The starting design is a nanobody directed at an acyl carrier protein from Streptomyces.

Target sequence: MTTVLDRVTQILVSHLGVDEGQVTPDTGFKELGMDSLDLVEIIIRFEEEFASEADSGDEFEITDDQARKITTVDDAVTYLKSRGIQDR

Starting nanobody: QVQLQESGGGLVQAGGSLRLSCAASRSIRFIKSLNWYRQPPGMQRELVATITGGGSTNYADSVKGRFTISRDRARNTVYLQMNSLKPEDTGVYYCNAITEVEGYDDSINYWGQGTQVTVSS

A model of the two together, with the target as the first chain:
């Protein structure tokens, strides 16, 4: 079983080069050393990774306003689940 | 990564018009402002026009009433309509996008390579 948390974690690990153990639901993106370019890239990767599973399908987009509210790992997971994305 | 590409420059007689375009290679996230700068021969680059993420516009005094900045979000393109051109408008025009995310200390500046505008008398 691969959870949304697991998939978000792997995206962060892959992009930032951090240890998987540094990534918990309470972990803030800035605590992982992200800058604004990293945030832009991470959001794009979420859109790509989860597009086929979201309620909107090809219309899946994380708006700038929604992305600004995603500051922790749990914020990301919660938002993605709110868009119909489920644990596998 | 975003690349900006200007087009629409050229040679025009005084009193004429040009429309500059700046196409972004992809949608630009977290826009603080989209800007046109120009660099006259032998001078420093100067701000000409700004449109904010929220749509507010601002212009240098030297171009007010003659230049209009606008944005086509669907085409990821920003325009500069330049009317009543004068020889002092001659220079290289640069497109610039500034992004900003609250809580992050960095902002990102994207620059195009420039397009030459020459206004003959």
């Amino acid at each position: 079983m691969t959870t949304v948390l697991d998939r978000v974690t792997q995206i962060l690990v892959s992009h930032l080069g951090v240890d998987e153990g540094q990534v918990t639901p309470d972990t803030g993106f800035k605590e992982l050393g992200m800058d604004s370019l990293d945030l832009v890239e991470i959001i794009i990767r979420f859109e790509e990774e989860f597009a086929s599973e979201a309620d909107s399908g090809d219309e899946f987009e994380i708006t700038d306003d929604q992305a600004r509210k995603i500051t922790t790992v749990d914020d990301a997971v919660t938002y993605l689940k709110s868009r119909g994305i489920q644990d596998r | 990564q975003v690349q900006l590409q200007e087009s629409g420059g050229g040679l025009v007689q005084a009193g004429g018009s040009l429309r500059l375009s700046c196409a972004a290679s992809r949608s630009i996230r977290f826009i603080k402002s989209l800007n046109w700068y120009r660099q006259p021969p032998g001078m420093q680059r100067e701000l000409v026009a700004t449109i904010t993420g929220g749509g507010s516009t601002n212009y240098a005094d030297s171009v007010k009433g003659r230049f209009t900045i606008s944005r086509d979000r669907a085409r990821n393109t920003v325009y500069l309509q330049m009317n009543s051109l004068k020889p002092e408008d001659t220079g290289v025009y640069y497109c610039n996008a500034i992004t900003e995310v609250e809580g992050y200390d960095d902002s990102i500046n994207y620059w195009g390579q420039g397009t030459q505008v020459t206004v003959s008398s």

The nanobody holds on with two loops. In CDR1, Arg29 and Phe30 lie against the target's helices around Val40 and Asp64. In CDR3, Val101, Tyr104, Asp106 and Ile108 gather around the target's Ser36. Residues are numbered sequentially along each chain, not by an antibody scheme.

Every structure and outcome here is computed, and none is measured. Each mutant is made from the template, the best design so far, and compared with it. Swaps are always in the nanobody, and the residues they touch are always the target's.

## Mutant 1: F30E

Phe30 packs against the target's Leu39, Val40, Asp64, Ala67 and Arg68, and its backbone hydrogen-bonds to Asp64. What is the expected effect of F30E on binding?

It is expected to diminish binding, and no reliable pose emerges. Glutamate probably suits this partly greasy patch poorly, replacing a ring with a negative charge near Asp64.

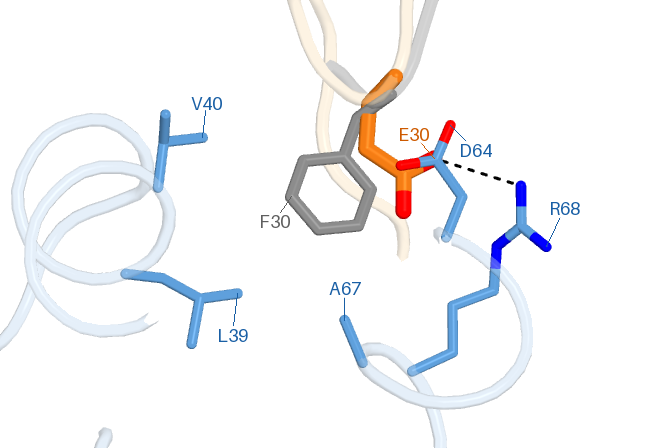
F30E near target Val40, Asp64 and Arg68, with the old side chain gray, the new one orange and target residues blue. These views use one predicted model apiece and draw its polar contacts as dashes; the text goes by what most predictions agree on, which may be fewer bonds.

## Mutant 2: R29K and D106E

Arg29 packs on the target's Val40, forms salt bridges with Glu47 and Asp64, and hydrogen-bonds to the backbone of Ile62 and Thr63. Asp106 sits against Asp35 and hydrogen-bonds to Ser36. Do R29K and D106E make the nanobody stickier?

No, it is predicted to be less sticky, and its placement is uncertain. Both swaps preserve charge, so side-chain geometry may matter, though either could be responsible.

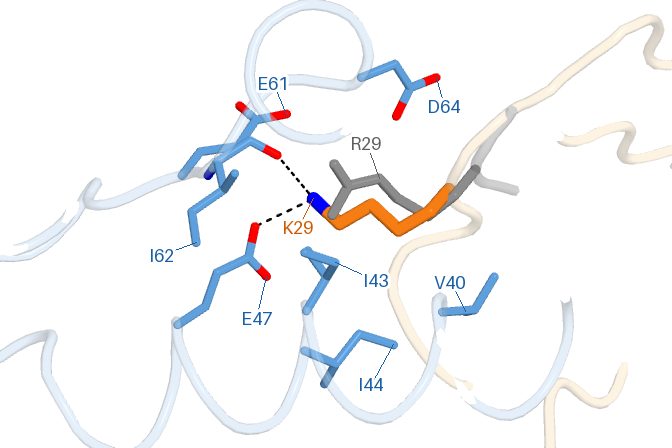
R29K near target Glu47, Ile62 and Asp64.

## Mutant 3: F30V and D106E

Phe30 covers the target from Leu39 across to Arg68, while Asp106 bonds to Ser36. With F30V and D106E, does the nanobody gain or lose affinity?

It loses a great deal of predicted affinity and has no dependable pose. Valine may cover too little of the ring's patch, but its effect cannot be separated from that of D106E.

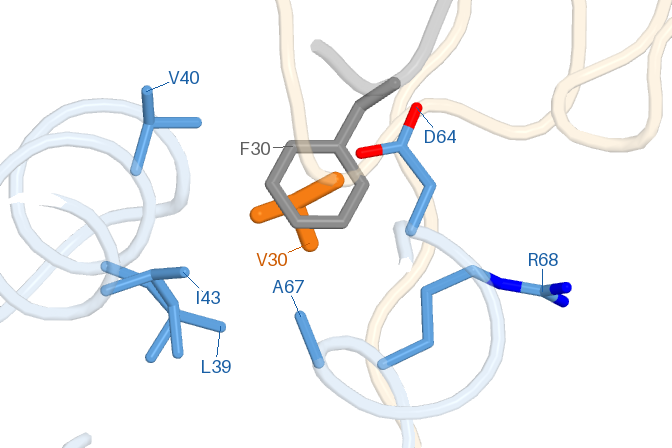
F30V near target Leu39, Val40, Ala67 and Arg68.

## Mutant 4: R29L, T99L and E102P

Arg29 bridges the target's Glu47 and Asp64, whereas Thr99 and Glu102 in CDR3 touch nothing steadily. Is combining R29L, T99L and E102P an upgrade or a downgrade?

It is a predicted upgrade and becomes the template. Leu29 packs on Ile43, Thr63, Asp64 and Ala67, Pro102 grazes Arg68, and Leu99 makes no steady contact.

Elsewhere, the nanobody's Arg26 now packs on Ile44 and takes over the Glu47 salt bridge, and Ile108 reaches Val40. Phe30 leaves Leu39 and Val40, and Val101 leaves Leu39. Nonpolar packing with a replacement salt bridge plausibly helps, but no single swap can be credited.

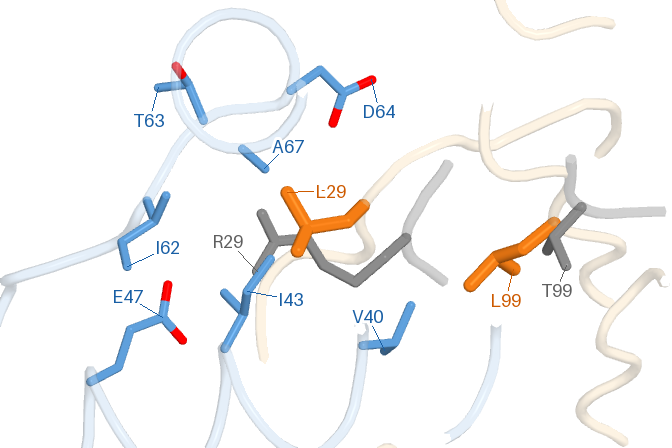
R29L and T99L, with target Val40, Ile43, Glu47 and Asp64.

## Mutant 5: F30E and V101N

Phe30 now rests on the target's Asp64, Ala67 and Arg68, and Val101 on Ser36. How are F30E and V101N expected to affect binding?

They are expected to diminish it sharply, leaving no convincing pose. Both make a nonpolar contact polar. F30E alone hurt the starting design, so it likely contributes, while the share due to V101N is unknown.

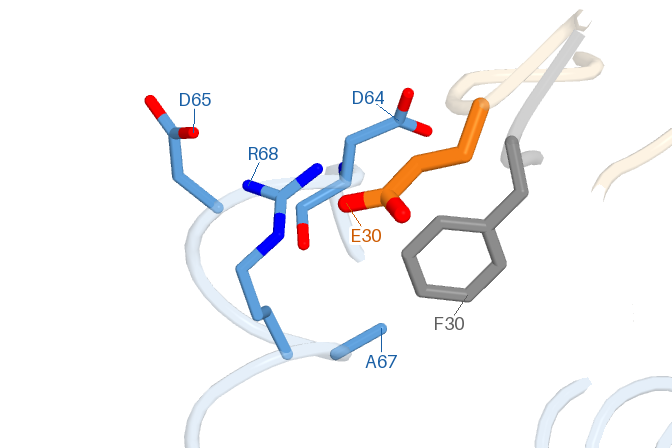
F30E laid onto the template's pose, near target Asp64, Ala67 and Arg68.

## Mutant 6: G53S and E100K

Neither Gly53 in CDR2 nor Glu100 in CDR3 touches the target steadily. Do G53S and E100K make the nanobody stickier?

Yes, it is modelled as stickier, and both swaps join the template. Neither new residue makes steady contact, so contacts do not explain the gain. Trading an acid for a base might suit this acidic target, but that is conjecture.

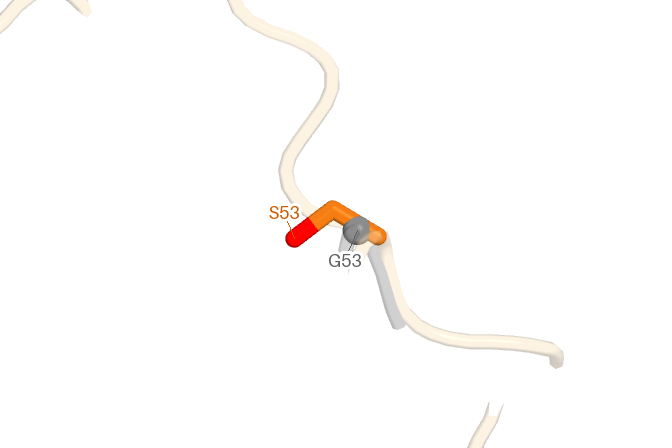
G53S, with no target residue close enough to draw.

## Mutant 7: I28S, P102G and Y110R

Ile28 in CDR1 has no steady partner. In CDR3, Pro102 packs on the target's Arg68 and Tyr110 brushes Leu37 and Val40. Is affinity gained or lost with I28S, P102G and Y110R?

Predicted affinity falls steeply, and the pose is unresolved. Glycine may loosen CDR3, serine may unsettle CDR1, or arginine may sit badly by nonpolar residues.

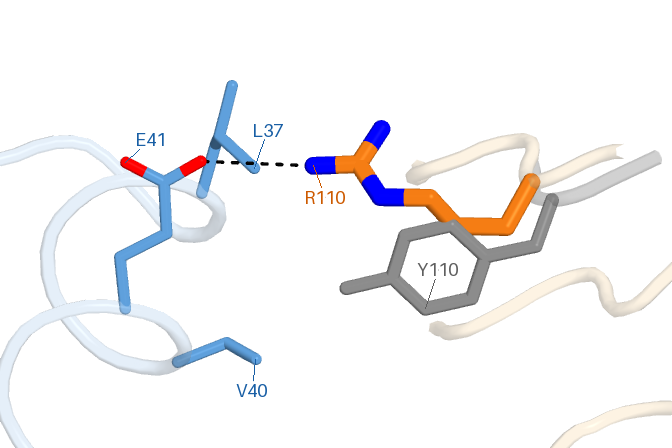
Y110R near target Leu37, Val40 and Glu41.

## Mutant 8: L29P

Leu29 packs on the target's Ile43, Thr63 and Asp64. Is L29P an upgrade or a downgrade?

It is a computed downgrade. Pro29 touches Val40 and Ile44 instead, and Leu99 gains Val40, but Phe30 loses Arg68 and Asp106 loses its bond to the Ser36 backbone. Proline's short, rigid ring probably reshapes CDR1 and cannot reach where leucine does.

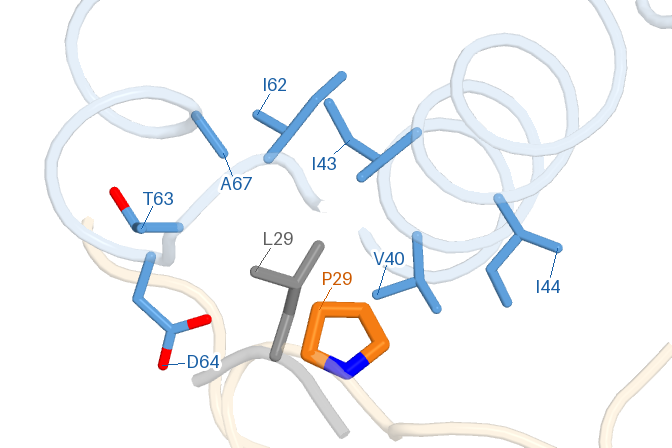
L29P near target Val40, Ile43, Ile44 and Asp64.

## Mutant 9: I31L

Ile31 in CDR1 has no steady target contact. What effect is I31L expected to have on binding?

Essentially none is expected, and the template stays. Leu31 just grazes Asp64, and Asp106 loses its bond to the Ser36 backbone. A similar side chain at the interface's margin seems to matter little.

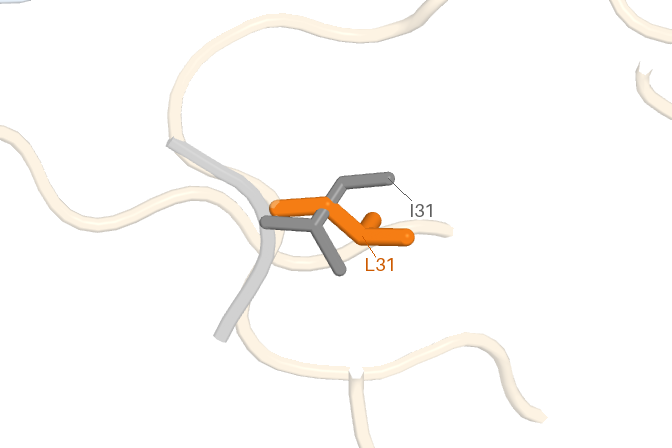
I31L, with no target residue near enough to show.

## Mutant 10: D106I

Asp106 lies near the like charge of the target's Asp35 and hydrogen-bonds to Ser36 and its backbone. Does D106I make the nanobody stickier?

No, it is predicted to be far less sticky, with no trustworthy pose. Isoleucine removes the charge repulsion, but its side chain cannot hydrogen-bond. A close polar fit to Ser36 appears to outweigh that repulsion.

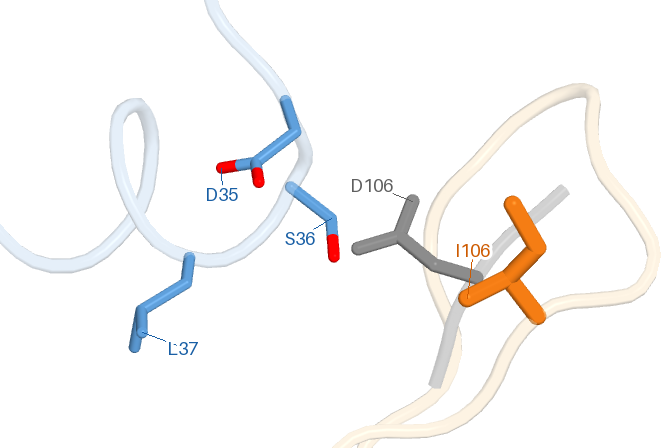
D106I laid onto the template's pose, beside target Asp35, Ser36 and Leu37.

## Mutant 11: R26H, Y104G and I108G

Arg26 holds the target's Ile44 and Glu47. Tyr104 packs on Lys30, Asp35, Ser36 and Leu39, and Ile108 on Ser36, Leu37 and Val40. Do R26H, Y104G and I108G raise or lower affinity?

They lower predicted affinity greatly, and no clear binding mode remains. The glycines strip away packing surface and histidine probably cannot sustain the salt bridge, but their separate costs are unknown.

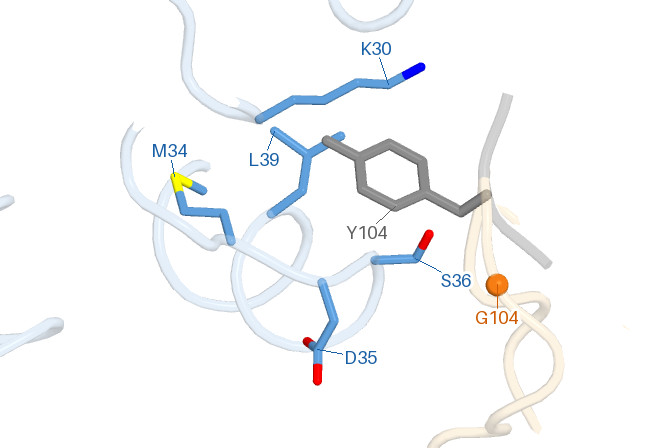
Y104G near target Lys30, Asp35, Ser36 and Leu39.

## Mutant 12: V101L

Val101 packs only on the target's Ser36. Is V101L an upgrade or a downgrade?

It is a large predicted downgrade, although Leu101 touches Leu39 and Val40 as well as Ser36. Asp106 loses its bond to the Ser36 backbone, but that also happens harmlessly with I31L. The contacts therefore leave the drop unexplained, though the longer side chain may crowd CDR3.

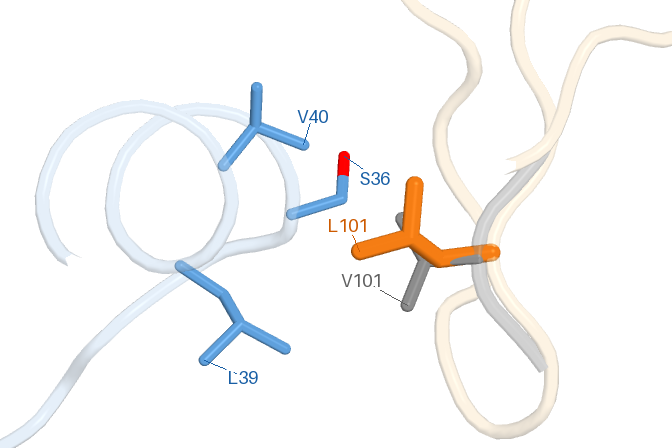
V101L against target Ser36, Leu39 and Val40.

## Mutant 13: L29Y

Leu29 sits against the target's Ile43, Thr63 and Asp64. What should L29Y do to binding?

It is expected to diminish binding greatly. Tyr29 packs on Ile43, Ile44, Glu47, Ile62 and Asp64, and hydrogen-bonds to Glu47 and the Ile62 backbone, while Phe30 regains Val40. These added contacts do not account for the loss. The ring may be too bulky to sit as leucine does.

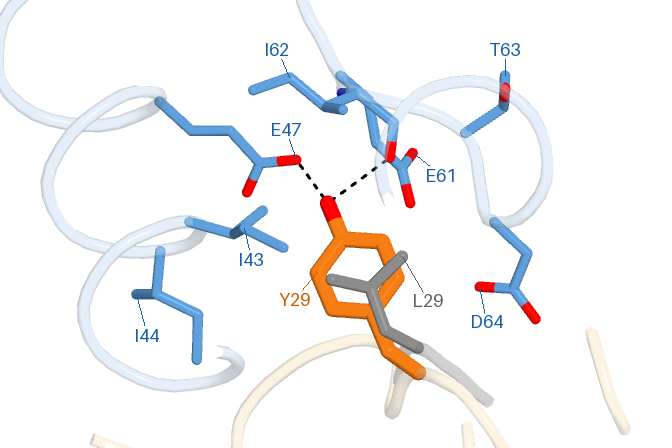
L29Y near target Ile43, Glu47, Ile62 and Asp64.

## Mutant 14: R26M, Y104G and D106P

Arg26 pairs with the target's Glu47, Tyr104 spreads from Lys30 to Leu39, and Asp106 bonds to Ser36. Do R26M, Y104G and D106P make the nanobody stickier?

No, it is computed to be much less sticky, and it cannot be placed reliably. The swaps remove a charge, a ring and hydrogen-bonding groups, and any of these losses could contribute.

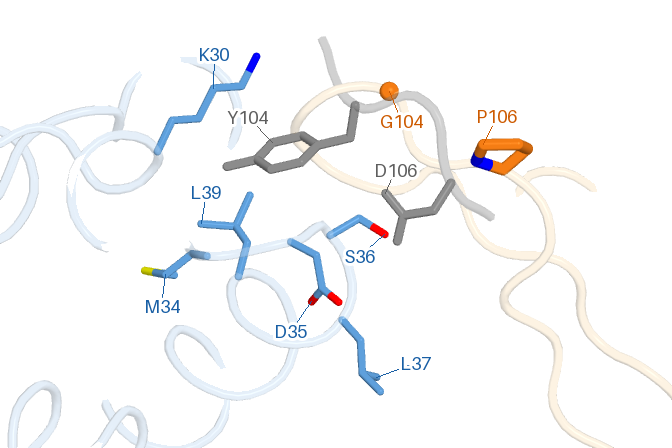
Y104G and D106P laid onto the template's pose, near target Lys30, Asp35, Ser36 and Leu39.

## Mutant 15: I108V

Ile108 packs on the target's Ser36, Leu37 and Val40. Does the I108V mutant gain or lose affinity?

It gains predicted affinity and becomes the template. Val108 keeps Ser36 and Leu37 but gives up Val40, which the nanobody's Leu99 now touches. The shorter side chain may let CDR3 settle more comfortably against the helix.

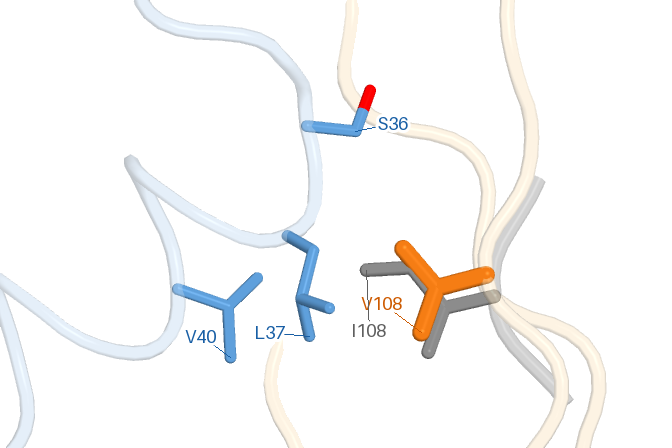
I108V beside target Ser36, Leu37 and Val40.

## Mutant 16: L29F and L99F

Leu29 packs on the target's Ile43, Thr63, Asp64 and Ala67, and Leu99 on Val40. Is pairing L29F with L99F an upgrade or a downgrade?

It is a severe downgrade in the prediction. Phe29 touches Val40, Ile43, Ile62 and Ala67, Phe99 stays on Val40, and Asp106 stops packing on Ser36. Excess bulk at position 29 would fit the L29Y result, though L99F may share the cost.

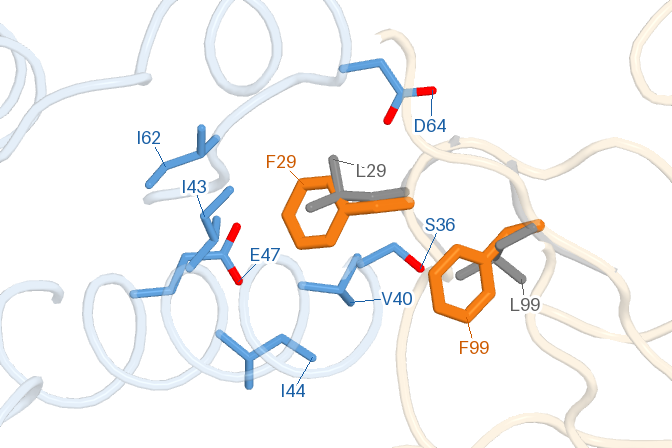
L29F and L99F near target Val40, Ile43 and Ile62.

## Mutant 17: I98L

Ile98 in CDR3 makes no steady contact with the target. What is the expected effect of I98L?

Binding is expected to stay about the same, so the template is kept. Leu98 also lacks a steady partner, and its similar size and chemistry probably disturb little.

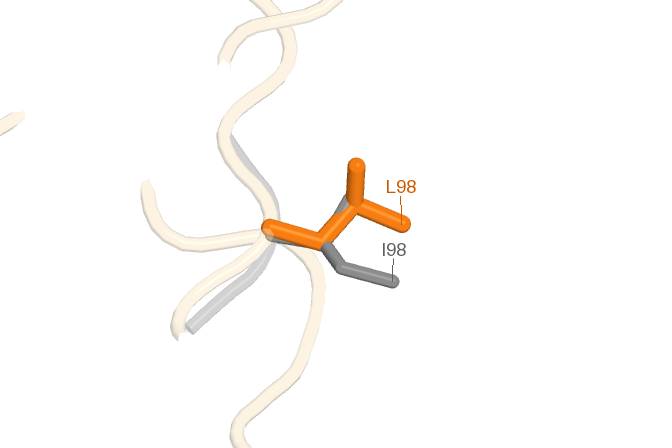
I98L, with no target residue within drawing range.

## Mutant 18: K32D

Lys32 in CDR1 has no lasting contact with the target. Does K32D make the nanobody stickier?

No, it is predicted to be about equally sticky, and the swap is not kept. Asp32 makes no steady contact either. Since reversing this charge changes little, overall charge alone seems a poor guide.

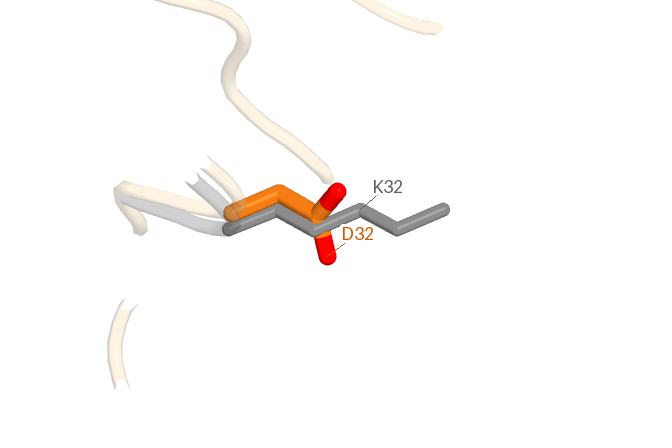
K32D, with no target residue close enough to appear.

## Mutant 19: F30D and D106H

Phe30 packs on the target's Asp64, Ala67 and Arg68, and Asp106 hydrogen-bonds to Ser36. Is affinity gained or lost with F30D and D106H?

Much of the predicted affinity is lost, and the pose is indeterminate. Aspartate likely shares glutamate's drawbacks at position 30, and histidine may fit Ser36 poorly, though neither swap is tested alone.

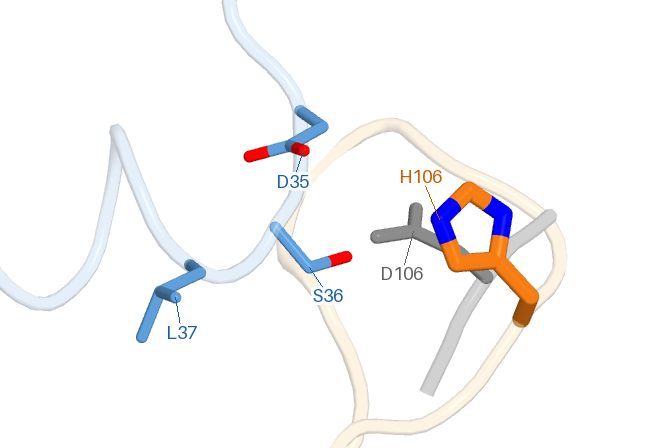
D106H laid onto the template's pose, beside target Asp35, Ser36 and Leu37.

## What the target wants

The best design overall is mutant 15, which carries R29L, G53S, T99L, E100K, E102P and I108V. It is predicted to bind far better than the start, and its interface is modelled with moderate confidence.

Final nanobody: QVQLQESGGGLVQAGGSLRLSCAASRSILFIKSLNWYRQPPGMQRELVATITSGGSTNYADSVKGRFTISRDRARNTVYLQMNSLKPEDTGVYYCNAILKVPGYDDSVNYWGQGTQVTVSS

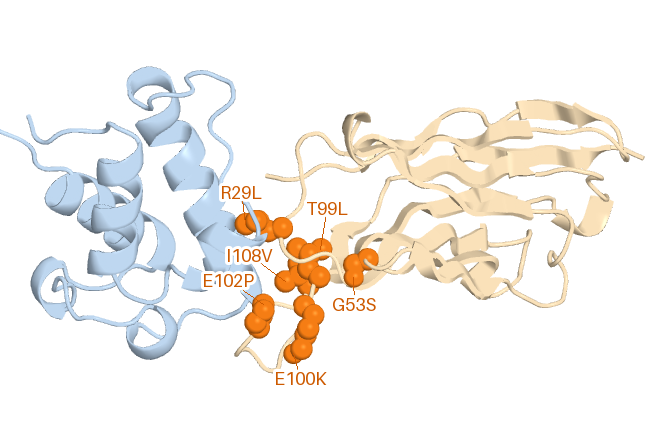
The final complex, with the target pale blue, the nanobody pale orange and side chains that differ from the start as orange spheres.

In CDR1, the predictions favor a medium aliphatic side chain, Leu29, against the target's Ile43 and Ala67, with the ring of Phe30 on Asp64, Ala67 and Arg68. Alongside them, Arg26 pairs with the target's Glu47 and Ser27 hydrogen-bonds to Glu61.

In CDR3, they favor a snug fit around the target's Ser36, with valines at 101 and 108 and Asp106 supplying hydrogen bonds despite the nearby Asp35. Leu99 covers the target's Val40, Tyr104 lies over Lys30 and Leu39, and the Gly103 backbone bonds to Lys30. Arg26 and Tyr104 look worth keeping, although they are only ever replaced alongside other residues.

The predictions argue against proline or aromatic rings at 29, acids at 30, a longer side chain at 101 and replacing Asp106. They favor a close fit over extra bulk, even when the larger side chain touches more of the target.